A phenylalanine, set between a leucine and a pair of glutamates, marks the largely β-stranded site that this nanobody faces. The target is a dinitrogenase iron-molybdenum cofactor biosynthesis domain-containing protein from a Bacteroidota bacterium.

Target sequence: MRIAFALNIDGEFEKTHFGDADKYCIYNYANGELNLLFEEVNQFKSMDEESVHGKKEKADQIIKFLEDKTVTVLVSRQFGENVRYIASLFIPVKVKEEVPEKVKAILIKHMRWLQDEIENHSERYNMFVMDRGILKQAVKKPRV

Starting nanobody: EVQLVESGGGLVQAGGSLRLSCVASGIDIGDSLLAWYRQPPGNERDWVATIEGDETYYADSVKGRFTVSRDNAKNTLYLQMNSLEPEDTATYYCWDADEDIWGQGTLVTVSS

This is the structural model for those sequences.
């Protein structure tokens, strides 16, 4: 299971949405451990987001990169307007104030919930939210 | 029985070069995601470099100085280390991420 963290250059979670990250750190889960596979600079960070087309294109490029790396879980403070599209491809994990090391510990402790979500989802994954642990939440339809 | 065995560590002066080898047995490394990690004395293991297929990835601290490569005919992963600095002193481990197998490590000491 490969898990991507959307981070700033200083190694903290990006404060806005996953597309604004400076880099993605891709972890592999095995035998109760998360080990870093690699880091990849977000080469799409400065793409134009002011238009609907620019926002979709930026998200599509980042999502293609994550899919090509067989990522199944995306960890970010926010997912933005593309959260339903993201949830069709990746398990979204939303963080609040937690630092990356604490998030890794929580994910390891609750890894069985993520594995169950992979096996039992319909057309979209549920979101998992950090709040004194981890909570499962349905991804809501946006208001039109 | 799957094993990874590192070799090529030793004492080297700052600015020098060293090549580490990781010989695999019991698996074919041709399709594996392979990585180098290092553990400085008294510290946690740090990621160094990864090779997956023809793609290579490097930690910022080693980018431009270290090169990861693979020889499938010899079933061996390499780490070429150039422009070595004292902070590169560590035990170096190879890791097969697909099998979750670690080598025993090889010590590199860089003196000033």
């Amino acid at each position: 299971m490969r898990i991507a963290f959307a981070l700033n250059i200083d190694g903290e979670f990006e404060k806005t949405h996953f597309g604004d990250a400076d880099k993605y750190c891709i972890y592999n889960y095995a035998n109760g451990e998360l080990n870093l596979l690699f880091e990849e600079v977000n080469q799409f960070k400065s793409m134009d987001e002011e238009s609907v087309h620019g926002k979709k294109e930026k998200a599509d490029q980042i999502i293609k990169f994550l899919e090509d790396k067989t990522v199944t879980v995306l960890v970010s403070r926010q997912f933005g307007e593309n959260v339903r599209y993201i949830a069709s491809l990746f398990i979204p994990v939303k963080v609040k104030e937690e630092v990356p090391e604490k998030v890794k510990a929580i994910l390891i402790k609750h890894m069985r919930w993520l594995q169950d979500e992979i096996e039992n989802h319909s057309e979209r994954y549920n979101m998992f939210v950090m709040d004194r642990g981890i909570l499962k939440q349905a991804v809501k339809k946006p208001r039109v | 029985e799957v094993q990874l065995v590192e070799s090529g560590g030793g004492l080297v002066q700052a600015g020098g070069s060293l090549r580490l080898s990781c010989v695999a047995s019991g698996i074919d490394i041709g399709d594996s995601l392979l990585a180098w990690y290092r553990q400085p004395p008294g510290n946690e293991r740090d990621w160094v470099a990864t090779i997956e297929g023809d793609e290579t990835y490097y930690a910022d601290s080693v980018k431009g100085r270290f090169t990861v490569s693979r020889d499938n005919a010899k079933n061996t992963l390499y780490l070429q280390m150039n422009s070595l600095e004292p902070e590169d002193t560590a035990t170096y481990y190879c890791w097969d991420a697909d099998e979750d197998i670690w080598g025993q490590g090889t010590l590199v000491t860089v003196s000033s």

Every structure and outcome here is computed, and none is measured at the bench. Numbering is sequential along each chain and follows no antibody scheme.

At the start, the binder's Tyr37, Trp47 and Thr50 hydrogen-bond to the backbone of target Leu36 and Leu37. Trp47 also lies against the phenylalanine, target Phe38.

## Mutant 1

E55Q+W95Y changes CDR2's Glu55, salt-bridged to target Lys69, and CDR3's Trp95, which covers target Asn35 and Leu37. Predicted binding is weaker, so the starting design stays. Gln55 finds no steady partner and Tyr95 only grazes the target, losses that apparently outweigh some new packing elsewhere.

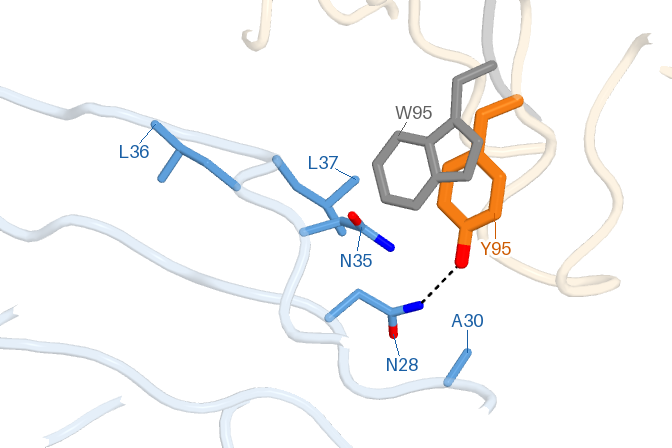
W95Y near target Asn35 and Leu37, with the old side chain gray, the new one orange and target residues blue. These views use one predicted model apiece and draw its polar contacts as dashes; some don't hold up in repeat predictions, and the text doesn't count them.

## Mutant 2

S32D+L33W alters CDR1, where Ser32 has no lasting contact and Leu33 touches target Leu37. The pair is predicted to be beneficial and gives the best design so far. Asp32 stays free, while Trp33 spans target Arg2, Leu37 and Phe38, and binder Asp98 replaces Glu52 as that arginine's partner. The broad indole plausibly helps, though neither swap is tested alone.

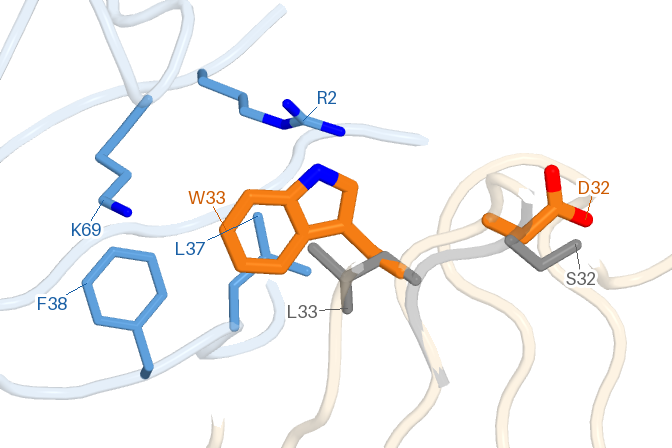
S32D+L33W with target Arg2, Leu37 and Phe38.

## Mutant 3

W33L+D100N removes that indole and changes CDR3's Asp100, which touches target Ala30 and hydrogen-bonds to target Asn31. Together they are predicted to be neutral and are not kept. Leu33 reaches only target Leu37, and Asn100 loses the hydrogen bond. Contacts alone don't explain the tie, but the swaps may offset each other.

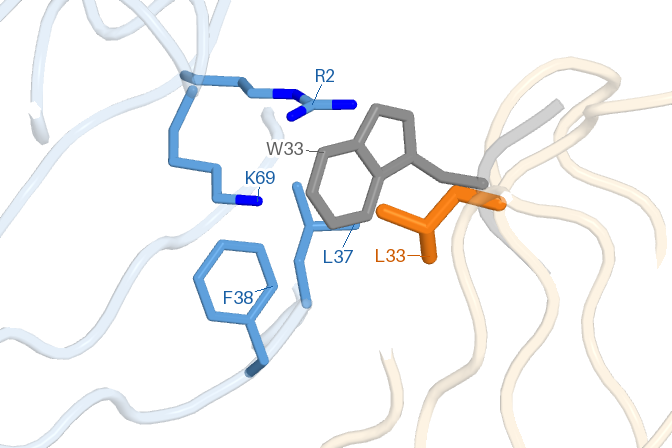
W33L with target Arg2, Leu37 and Phe38.

## Mutant 4

E55K+Y57R replaces both CDR2 partners of target Lys69: Glu55, and Tyr57, which hydrogen-bonds to it while resting on target Phe38. The mutant scores far below the best design so far. It cannot be placed reliably on the target, probably because the new positive charges repel the lysine.

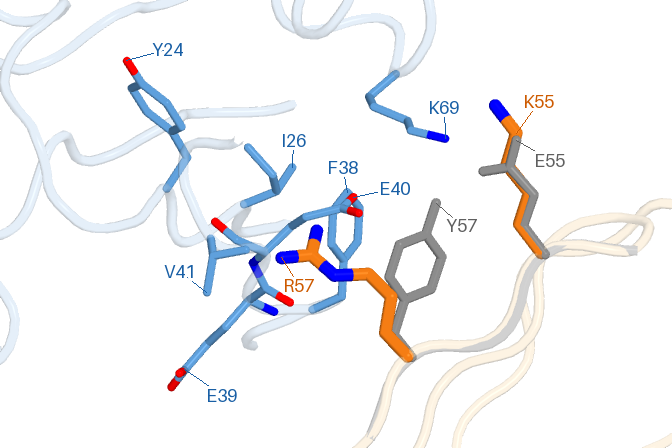
E55K+Y57R overlaid on the earlier pose, near target Phe38, Glu40 and Lys69.

## Mutant 5

In T50K+E55L, the outgoing residues are Thr50, bonded to the backbone of target Leu37, and Glu55, paired with target Lys69. The swaps are predicted to impair binding severely. No convincing complex emerges. Lysine may be too long to fit against the strand, and leucine cannot form the salt bridge.

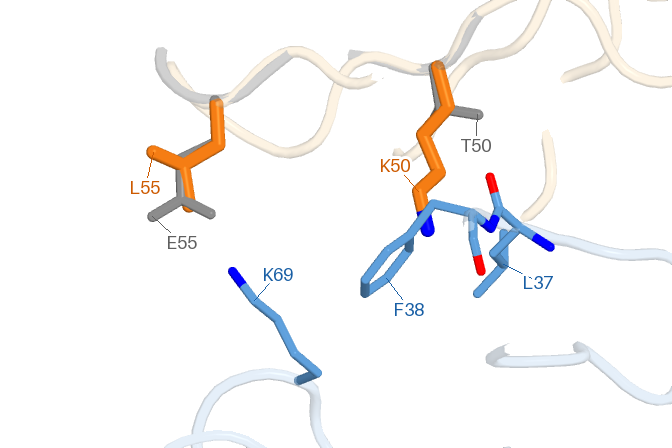
T50K+E55L overlaid on the earlier pose, near target Leu37, Phe38 and Lys69.

## Mutant 6

T50P+D98S changes the same threonine along with CDR3's Asp98, the salt-bridge partner of target Arg2. Predicted binding is far weaker, and the binder's position is uncertain. Proline cannot donate a hydrogen bond and may distort its own strand, although the lost charge could also matter.

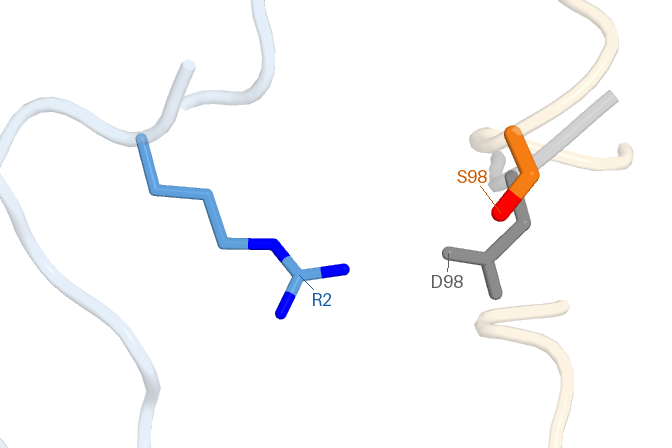
D98S overlaid on the earlier pose, beside target Arg2.

## Mutant 7

G30S+D100N pairs a swap at CDR1's Gly30, which has no steady contact, with another change to Asp100, next to target Ala30 and Asn31. It scores above mutant 2 and is carried forward. Ser30 remains unengaged, and Asn100 keeps only the alanine contact, so the interface offers no clear reason. Shedding charge near target Glu33 might help, which would fit an offset in mutant 3, but Ser30 could contribute too.

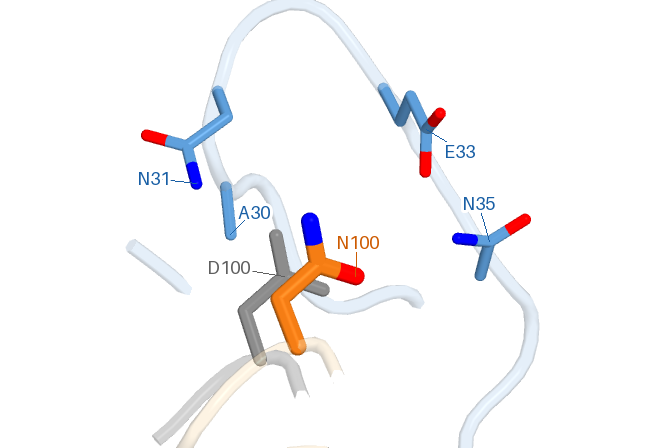
D100N with target Ala30, Asn31 and Glu33.

## Mutant 8

A97R+N100L alters CDR3, where Ala97 brushes target Asn28 and Leu37 and Asn100 sits on target Ala30. This is predicted to be strongly deleterious, and no dependable arrangement is found. Arginine may be crowded or repelled by target Arg2, while leucine may suit the polar surroundings poorly.

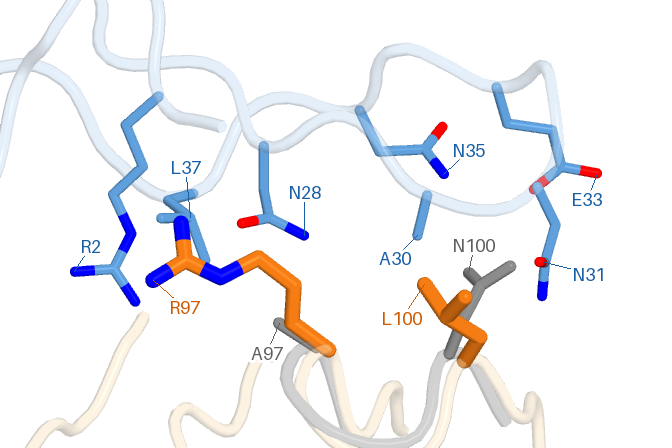
A97R+N100L overlaid on the earlier pose, near target Arg2, Asn28, Ala30 and Leu37.

## Mutant 9

E52G+Y57F trims CDR2's Glu52, now without a steady partner, and removes the Tyr57 hydroxyl that bonds to target Lys69. Predicted binding is stronger, making this the best design so far. Gly52 makes no lasting contact, while Phe57 nestles against target Phe38, Glu40 and Lys69. The ring seems to matter more than the hydroxyl, though glycine may also relax the loop.

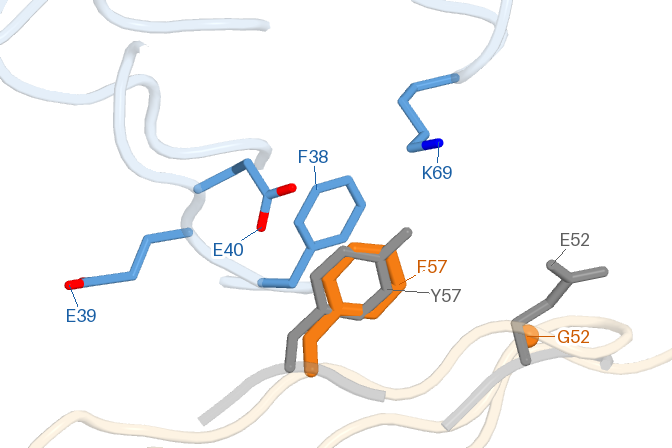
E52G+Y57F with target Phe38, Glu40 and Lys69.

## Mutant 10

D31N+E99V removes acids from CDR1 and CDR3, neither steadily touching the target. It scores about level with mutant 9, which is retained. Asn31 of the binder stays free and Val99 merely skims the target's Asn31, suggesting that both positions are peripheral.

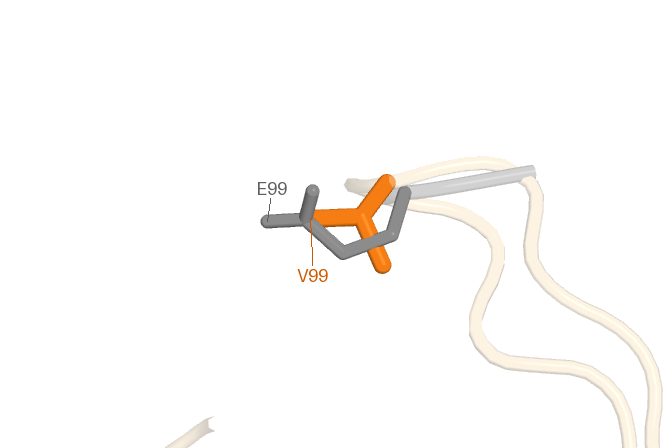
E99V, with no target residue near enough to draw.

## Mutant 11

F57D+N100H replaces the ring on target Phe38 and also Asn100, which by now hydrogen-bonds to target Glu33 and the backbone of target Ala30. Predicted binding is much weaker, with no trustworthy placement. Aspartate likely sacrifices packing and brings negative charge near target Glu40, and histidine may not reproduce the asparagine's bonds.

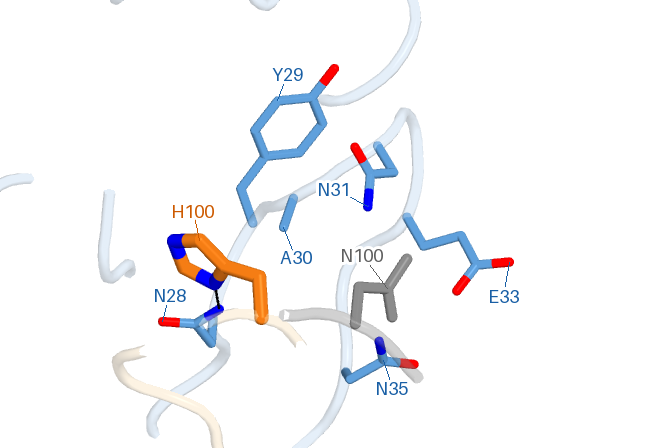
N100H with target Ala30, Asn31 and Glu33.

## Mutant 12

W33Y+W95M exchanges Trp33, over target Arg2, Leu37 and Phe38, and Trp95, over target Asn35 and Leu37. The result scores far below mutant 9. Tyr33 keeps the same partners, but Met95 loses the leucine, and a new bond from Asn100 to target Asn35 does not compensate. Poorer burial of the leucine is a likely cause, to which either smaller side chain could contribute.

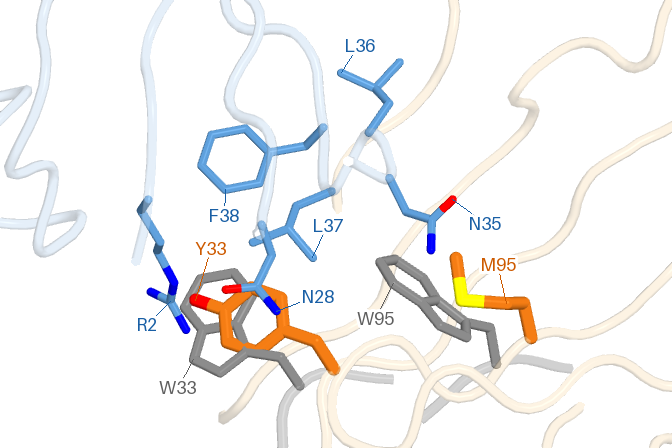
W33Y+W95M with target Arg2, Asn35, Leu37 and Phe38.

## Mutant 13

E55D+N100F shortens the acid facing target Lys69 and replaces the amide bonded to target Ala30 and Glu33. It is predicted to impair binding greatly. Asp55 keeps the salt bridge, whereas Phe100 touches the alanine without hydrogen bonding. That points toward position 100, though the shorter acid may also carry a cost.

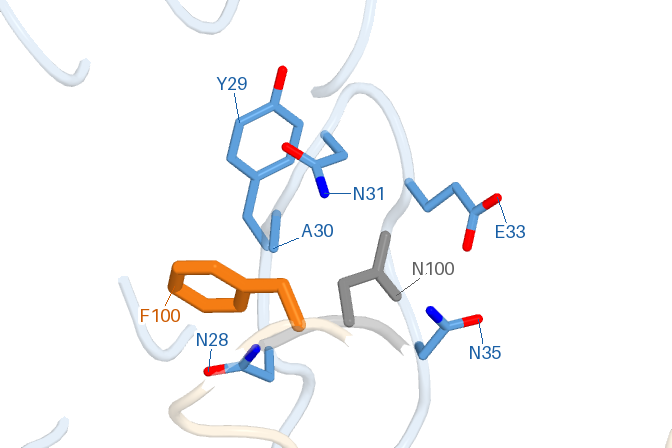
N100F with target Ala30, Glu33 and Asn35.

## Mutant 14

W33L+F57Y restores the starting residues in place of two rings that meet target Phe38. The reversal is predicted to be highly deleterious. Leu33 loses target Arg2 and Phe38, and Tyr57 regains its bond to target Lys69 but leaves target Glu40. Reduced packing probably explains the drop, with each swap's share unknown.

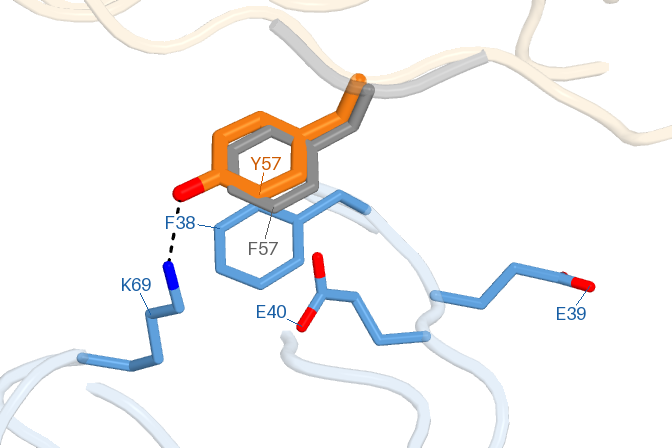
F57Y with target Phe38, Glu40 and Lys69.

## Mutant 15

E55Q+F57V neutralizes the partner of target Lys69 and shrinks the side chain lying on target Phe38, Glu40 and Lys69. Predicted binding is far weaker than for mutant 9. Gln55 hydrogen-bonds to the lysine and the backbone of target Asp68, while Val57 reaches only the phenylalanine. These bonds and contacts gained elsewhere seemingly cannot replace a charge pair and a ring.

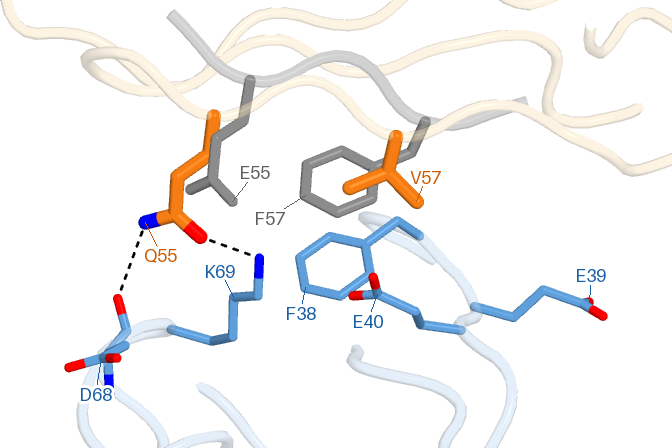
E55Q+F57V with target Phe38, Asp68 and Lys69.

## What the target wants

Mutant 9 is the best overall and scores far above the start, carrying G30S+S32D+L33W+E52G+Y57F+D100N.

Final nanobody: EVQLVESGGGLVQAGGSLRLSCVASGIDISDDWLAWYRQPPGNERDWVATIGGDETFYADSVKGRFTVSRDNAKNTLYLQMNSLEPEDTATYYCWDADENIWGQGTLVTVSS

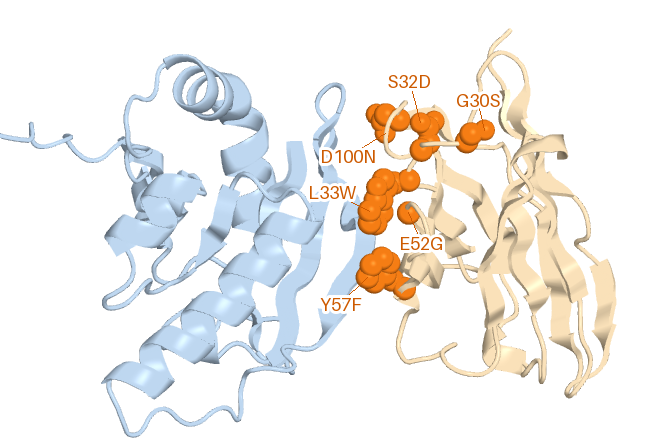
The final complex, with the target pale blue, the binder pale orange and side chains that differ from the start as orange spheres.

Because the swaps come in pairs, preferences at single positions are inferences. The predictions favor an aromatic cover over target Leu37 and Phe38, made of binder Trp33, Trp95 and Phe57 alongside the untested Trp47. The binder's Tyr37, Trp47 and Thr50 keep their hydrogen bonds to the strand's backbone.

At the edges, the predictions favor glutamate at binder position 55 for target Lys69, asparagine at 100 for target Ala30 and Glu33, and probably a small residue at 97, whose backbone bonds to target Asn28. They argue against shrinking the aromatics, putting positive charge near target Lys69 or Arg2, placing lysine or proline at 50, or giving 100 a bulky or greasy side chain.